# A nanobody against a Bacillaceae alpha/beta hydrolase

A lysine on a loop of the target, an alpha/beta hydrolase from Bacillaceae, meets a cluster of acidic side chains on the starting nanobody. All structures and binding outcomes here are computed predictions, not laboratory observations.

Target sequence: MRIEKYKVETPKGTLQYNISGNGKPNIVLINGGSGPIEGWMKILPAISESSSVFSYNRFGVAGSDKPKESQDGFNIVNTLREALTSVGFKPPFLLAGHS

Starting nanobody: QVQLVESGGGSVQAGGSLRLSCAASGYTSRIQVVGWFRQAPGKEREGVAALDLDDGETYYADSVKGRFTVSLDNAKNTVYLQMNSLKPEDTALYYCAAVPFDITNPFDRSFYRYWGQGTQVTVSA

The two are predicted to dock like this:
Amino acid sequence: MRIEKYKVETPKGTLQYNISGNGKPNIVLINGGSGPIEGWMKILPAISESSSVFSYNRFGVAGSDKPKESQDGFNIVNTLREALTSVGFKPPFLLAGHS
Amino acid sequence: QVQLVESGGGSVQAGGSLRLSCAASGYTSRIQVVGWFRQAPGKEREGVAALDLDDGETYYADSVKGRFTVSLDNAKNTVYLQMNSLKPEDTALYYCAAVPFDITNPFDRSFYRYWGQGTQVTVSA
């Protein structure tokens, strides 16, 4: 499975992201640690069958920019919010993650 | 990739009607929202109307409500903009645009991924 990647600019740098599937609701995948978008590859076909699914590379991962600030939980959440806003990905979201 | 081609532009007197077409080809299953935009000389490109292909929801700018109607022909992969009661201030280059997911503001041109070349509409007094 090939995963197309796009870039979005945020106030803190450029992030790589993917949106797979179409339909509602919009789903946001949250990677743990340094996990790249490809970490979702095995389940992405199933979860994107009827929904648009956003996933991204956090700062410092793959083709995303290096972080300009500490990557604590507050900054990570703010960066994700900024990315979703800049892409125009419409809430409400279903959130999914792994550790 | 998705290709969008507008047609149906032309010249008409005020009070007249035109129907614009936006024909989509390529990976058209990757289109969820189609928007119509226009740009008059010396002005910013502005959103006019939009259609969500998933649920059929329509959106209109206040300046065109009640005069313009957006619709879909699934068989032809074509979105139409029916423009009635045209005014000189509707004179502009009209573009269709598309994006493969639901977006927060269908009139924000920065959220659209694919764009057509534009078709000219001229409304004389």
């Amino acid at each position: 499975m090939r995963i197309e990647k796009y870039k979005v600019e945020t106030p803190k740098g450029t992030l790589q992201y993917n949106i797979s599937g179409n339909g509602k609701p919009n789903i946001v995948l949250i990677n743990g640690g340094s996990g790249p978008i490809e970490g979702w590859m095995k389940i992405l076909p199933a979860i994107s069958e009827s929904s648009s699914v956003f996933s991204y590379n956090r700062f410092g991962v793959a083709g995303s920019d290096k972080p300009k600030e500490s990557q604590d939980g507050f900054n990570i959440v703010n960066t994700l919010r900024e990315a979703l806003t800049s892409v125009g990905f419409k809430p409400p979201f279903l959130l999914a993650g792994h550790s | 990739q998705v290709q969008l081609v507008e047609s149906g532009g032309g010249s008409v007197q005020a009070g007249g009607s035109l129907r614009l077409s936006c024909a989509a080809s390529g990976y058209t299953s990757r289109i969820q929202v189609v928007g119509w935009f226009r740009q008059a000389p010396g002005k910013e490109r502005e959103g006019v109307a939009a259609l969500d292909l998933d649920d059929g929801e329509t959106y209109y700018a206040d300046s065109v409500k009640g005069r313009f109607t957006v619709s879909l022909d699934n068989a032809k992969n074509t979105v139409y903009l029916q423009m009635n009661s045209l005014k000189p201030e509707d004179t502009a280059l009209y573009y269709c645009a598309a994006v493969p997911f639901d977006i927060t503001n269908p009139f924000d041109r920065s959220f659209y991924r694919y764009w057509g070349q534009g078709t000219q509409v001229t409304v004389s007094a």

Numbering runs sequentially along each chain, not by an antibody scheme. Residues are the nanobody's unless marked as the target's. Each variant is compared with its parent, the best design so far.

## CDR3 and CDR1 on the target's surface

Problem: I103 in CDR3 rests against target G88. What does I103→F do?

Solution: The variant ranks far lower and has no reliable pose, so its contacts are unknown. A rigid ring may fit poorly against the glycine's backbone.

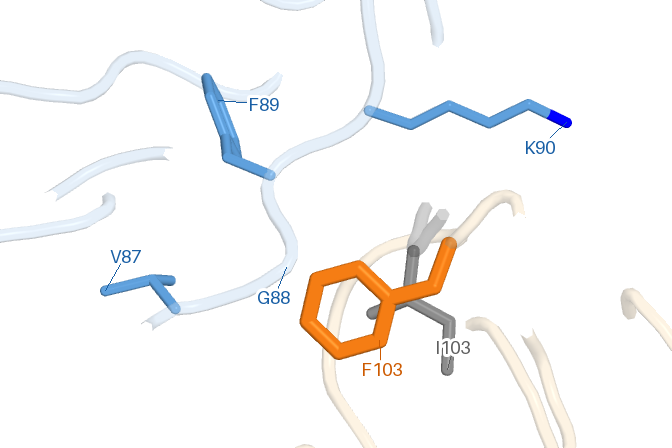
I103→F overlaid on the parent's pose, with the old side chain gray, the new one orange and target V87 to K90 blue. These views use one predicted model apiece and draw its polar contacts as dashes; a bond that most other predictions lack is treated as absent in the text.

Problem: F101 lies on a hydrophobic patch, target I19, V87 and F89. How does F101→L fare?

Solution: Predicted affinity is far lower, and the pose is uncertain. Leucine is hydrophobic too, but probably covers less of the patch.

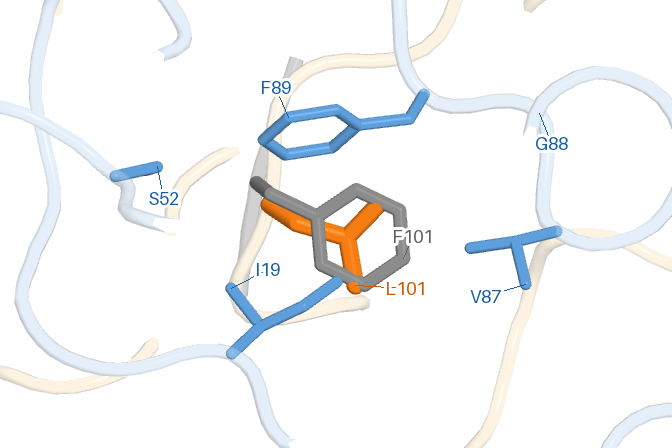
F101→L overlaid on the parent's pose near target I19, V87 and F89.

Problem: Q32 in CDR1 hydrogen-bonds to the backbone of target G23. What follows from Q32→H?

Solution: It ranks far lower, without a dependable pose. Histidine's ring may be unable to reproduce glutamine's bonding geometry.

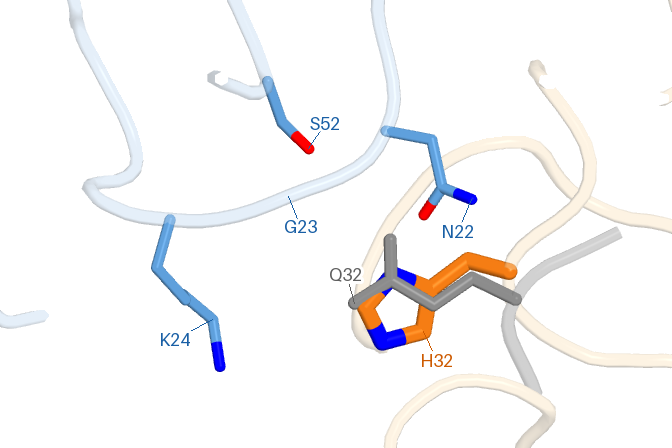
Q32→H beside target N22, G23, K24 and S52.

Problem: F101→Y adds a hydroxyl to the ring touching target I19, V87 and F89. What happens?

Solution: Predicted affinity is much lower, and no clear pose emerges. The hydroxyl may crowd the patch or be costly to bury.

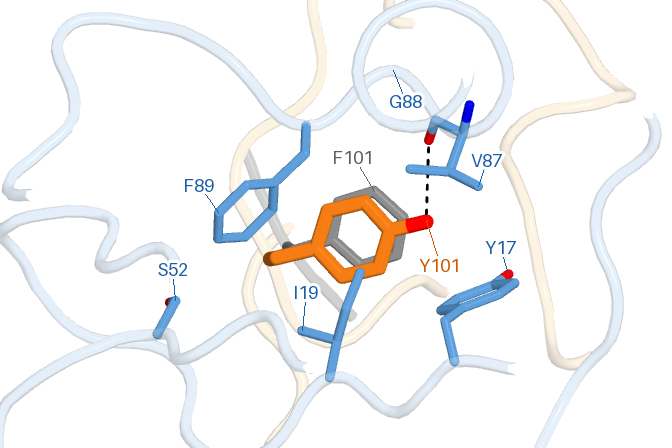
F101→Y near target Y17, I19, V87 and F89.

Problem: T104 touches target K90 and shares a backbone hydrogen bond with target G88. How does T104→A compare?

Solution: It ranks lower, with its placement unresolved. Alanine could still make the backbone bond, which suggests that threonine's side chain contributes.

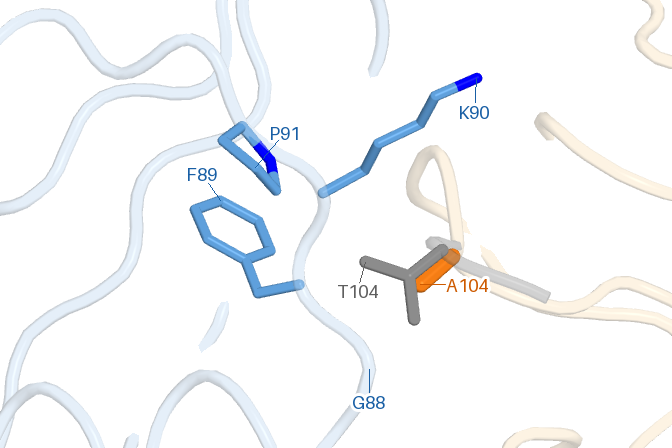
T104→A beside target G88 to P91.

Problem: R113 leans on target Y6 and hydrogen-bonds to target Y17. What does R113→S do?

Solution: The variant ranks far lower and cannot be placed reliably. Serine is probably too short to reach these tyrosines.

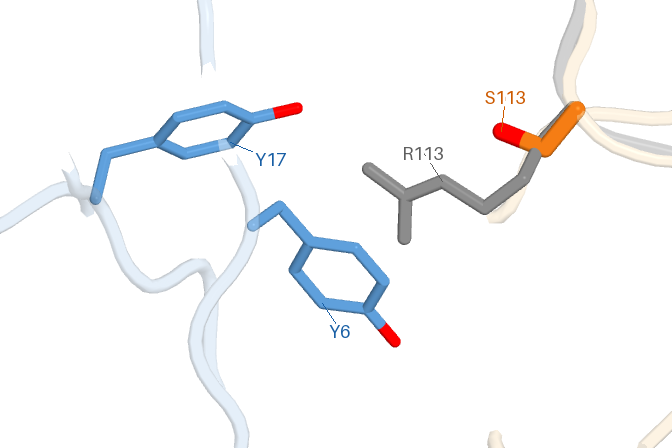
R113→S overlaid on the parent's pose near target Y6 and Y17.

Problem: F101→N replaces the ring on target I19, V87 and F89 with a small amide. Where does it rank?

Solution: It ranks lower, with an uncertain pose. A polar amide likely suits this patch poorly, though why it costs less than leucine is unexplained.

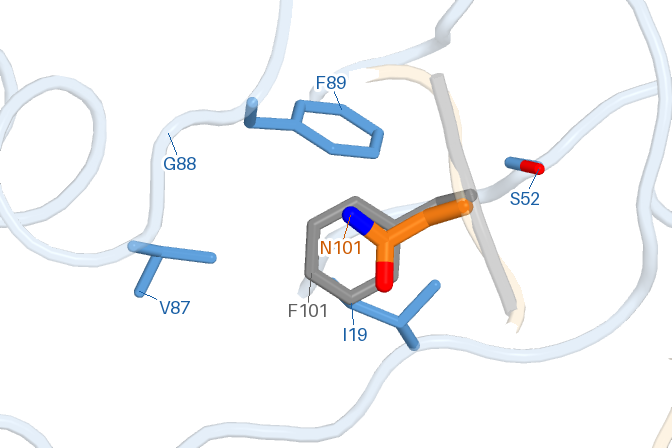
F101→N overlaid on the parent's pose near target I19, V87 and F89.

Problem: What if F101→R offers the same patch a long, charged side chain?

Solution: Predicted affinity is far lower, and the pose is unresolved. Taken together, these changes suggest that the patch prefers a flat, wholly nonpolar ring.

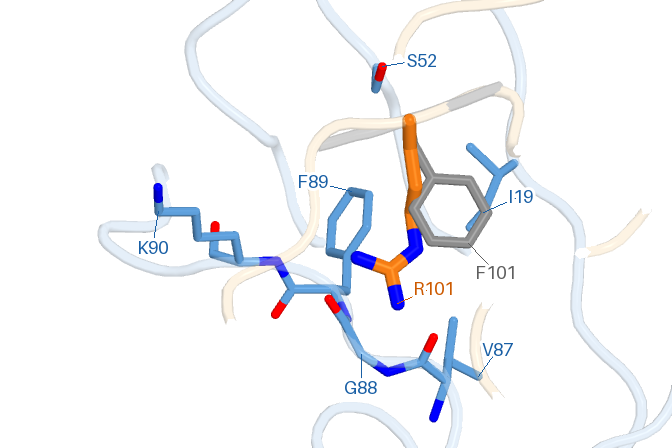
F101→R overlaid on the parent's pose near target I19, V87, F89 and K90.

Problem: P100 only grazes target G21, N22 and S52. How does P100→Q fare?

Solution: It ranks far higher and replaces the starting design as parent. Q100 lies against target I19 and G21, hydrogen-bonds to their backbone, and uses its own backbone to bond to target S52. Proline lacks hydrogen-bond donors, so these new bonds plausibly explain the gain.

Elsewhere, Q32 gains a bond to target S52, while D54 meets target G23 and bonds to the backbone of target K24. D102 loses its salt bridge with target K90.

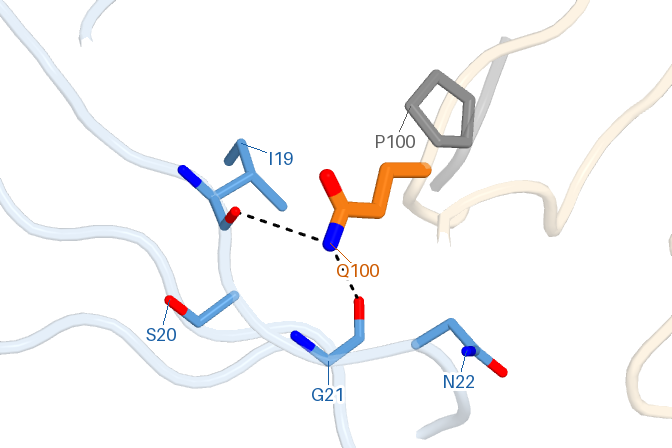
P100→Q beside target I19 to N22.

## CDR1 and the target's glycine-rich loop

Problem: With Q100 in place, Q32 touches target G23 and hydrogen-bonds to its backbone and to target S52. What does Q32→H do now?

Solution: Again it ranks far lower, with no trustworthy pose. The flexible amide seems to matter in either parent.

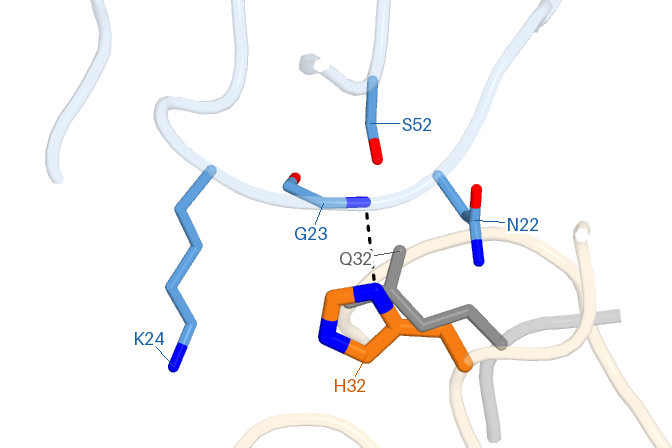
Q32→H near target N22, G23, K24 and S52.

Problem: S29 hydrogen-bonds through its backbone to target N22. What follows from S29→Y?

Solution: Predicted affinity is much lower. Y29 only brushes target N22, and R30 loses a salt bridge with target E4. Q32's bond to target S52 and D54's contact with target G23 also go. The bulky ring may displace CDR1.

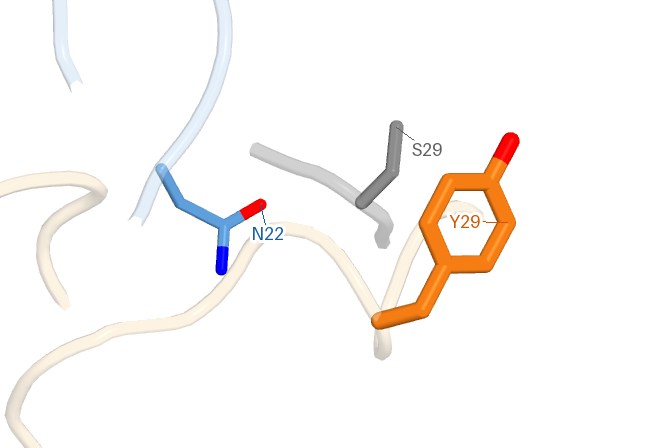
S29→Y beside target N22.

## CDR3 from T104 to Y114

Problem: T104→V swaps a hydroxyl for a methyl in the residue contacting target G88 and K90. How does it compare?

Solution: It ranks far lower. V104 keeps the backbone bond and touches both residues, while D54 loses its contacts with target G23 and K24. The local contacts do not explain the drop, although the alanine and valine results both suggest a role for the hydroxyl.

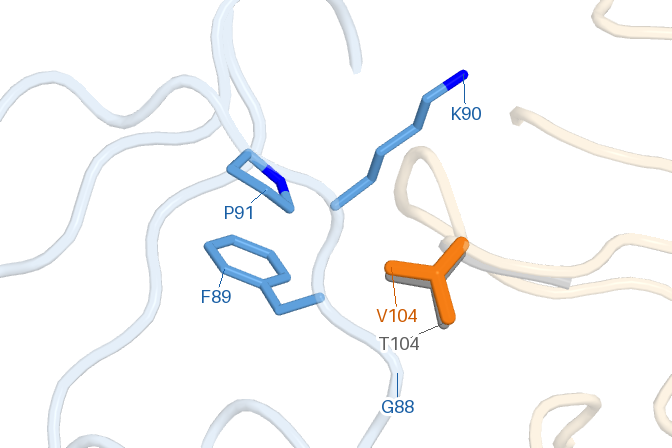
T104→V beside target G88 to P91.

Problem: R113→E reverses the charge of the residue contacting target Y6 and Y17. What happens?

Solution: Predicted affinity is far lower, with no dependable pose. Like serine, glutamate lacks the long reach and flat cationic group that probably suit these aromatic rings.

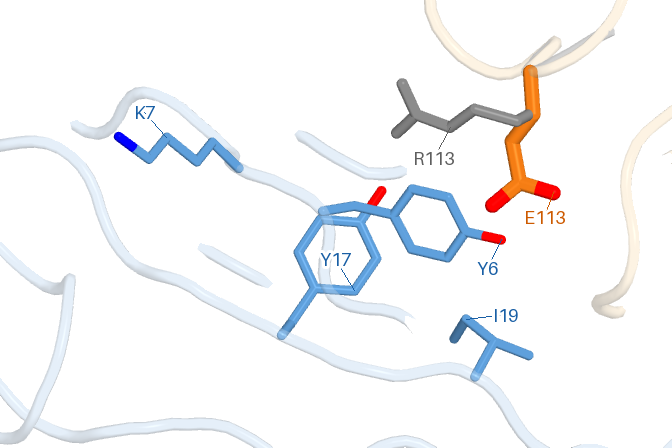
R113→E overlaid on the parent's pose near target Y6, K7 and Y17.

Problem: Y114 makes only glancing contact with target Y6. Where does Y114→A rank?

Solution: It ranks far lower, and its placement is uncertain. So light a contact hardly explains this; the ring may also support CDR3's shape.

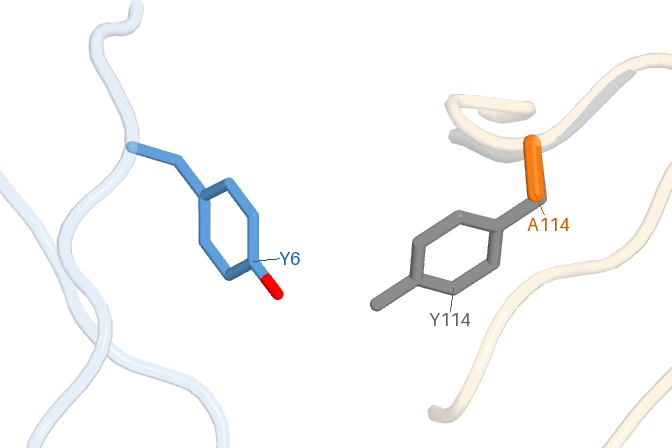
Y114→A overlaid on the parent's pose near target Y6.

## Around target G23 and K24

Problem: Q32→N shortens the side chain that bonds to target G23 and S52. What is the effect?

Solution: Predicted affinity is far lower, and no clear pose emerges. Together with histidine, asparagine suggests that this position needs both the amide and its full reach.

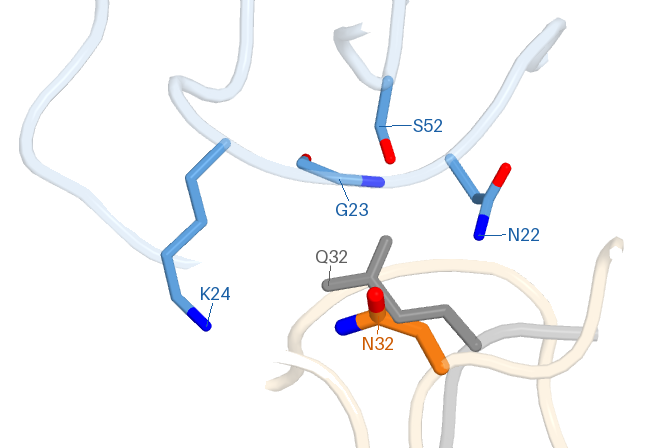
Q32→N beside target N22, G23, K24 and S52.

Problem: D54 in CDR2 touches target G23 and bonds to the backbone of target K24. How does D54→S fare?

Solution: It ranks higher and becomes the parent, with Q100 retained. S54 scarcely meets either target residue, Q32 gains contact with target N22, and D102 loses its salt bridge with target K24. The contacts offer no clear explanation. Removing a charge may ease repulsion among the neighbouring D52, D55 and E57.

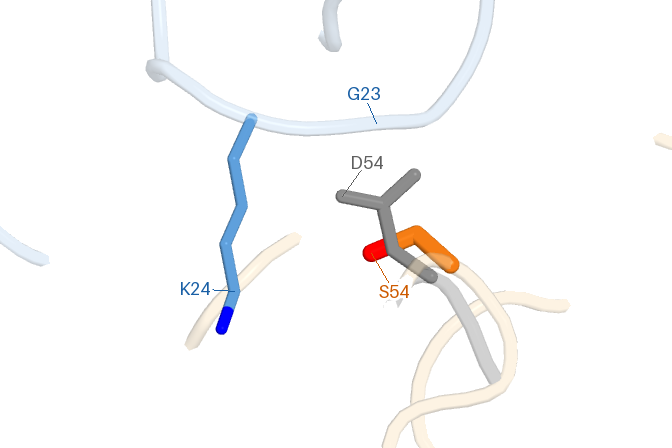
D54→S beside target G23 and K24.

## CDR3 on either side of F101

Problem: In this parent, Q100 lies against target I19 and G21 and bonds to target G21 and S52. What does Q100→G do?

Solution: The variant ranks far lower and lacks a reliable pose. Glycine has no side chain to offer and probably loosens the loop as well.

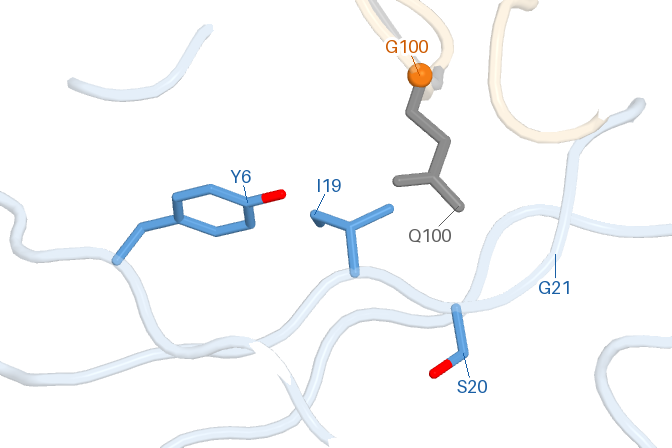
Q100→G overlaid on the parent's pose near target I19, S20 and G21.

Problem: D102 rests against target K24 and K90, and its backbone bonds to target N26 and K90. What follows from D102→T?

Solution: Predicted affinity is much lower, with the pose unresolved. Even without salt bridges, a negative charge may be useful between these lysines, or threonine's branch may strain the backbone.

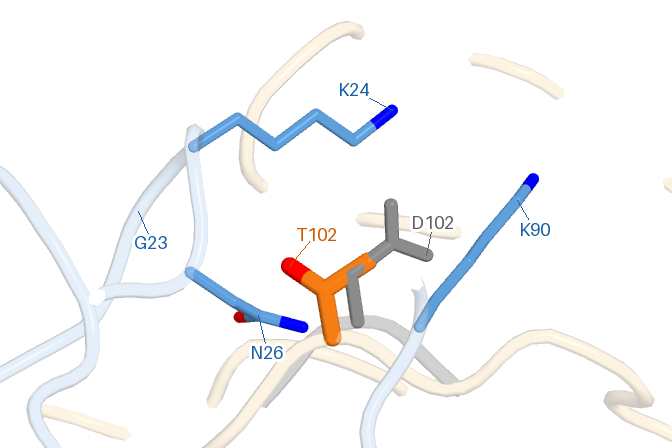
D102→T overlaid on the parent's pose near target K24, N26 and K90.

Problem: Q100→F puts a ring where glutamine contacts target I19 and G21. How does it compare?

Solution: It ranks far lower. F100 keeps only the backbone bond to target S52. R30 trades its salt bridge with target E4 for bonds to the backbone of target I19 and G21, and Q32 loses its contacts with target N22 and S52. Position 100 apparently needs a side-chain donor, which phenylalanine, glycine and proline all lack.

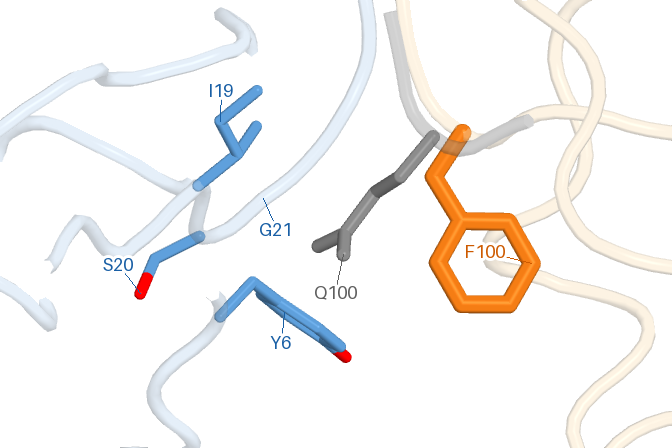
Q100→F near target Y6, I19, S20 and G21.

## The whole interface

The best design carries P100→Q and D54→S. It ranks far higher than the start, and its interface is predicted with confidence.

Final nanobody: QVQLVESGGGSVQAGGSLRLSCAASGYTSRIQVVGWFRQAPGKEREGVAALDLSDGETYYADSVKGRFTVSLDNAKNTVYLQMNSLKPEDTALYYCAAVQFDITNPFDRSFYRYWGQGTQVTVSA

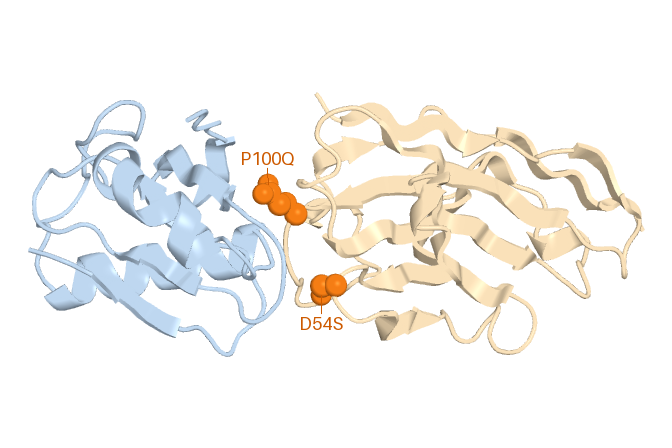
The final complex, with the target pale blue, the nanobody pale orange and the changed side chains as orange spheres.

The predictions favor phenylalanine at 101 on the hydrophobic patch of target I19, V87 and F89, with glutamines at 100 and 32 reaching the backbone of target G21 and G23. They favor I103 and T104 along target G88 to K90, and R113 and Y114 at the target's tyrosines, where Y114 hydrogen-bonds to target Y6 in the final model. Acidic D52, D55 and E57 form salt bridges with target K24, and D102 lies between target K24 and K90, but neutral serine is preferred at 54.

The changes to avoid, by these predictions, are large rings at 29, 100 or 103, smaller or polar replacements for F101, and shorter side chains at 32, 100, 113 or 114. Removing D102's carboxylate or T104's hydroxyl is also disfavored, even where the replacement is similar in size.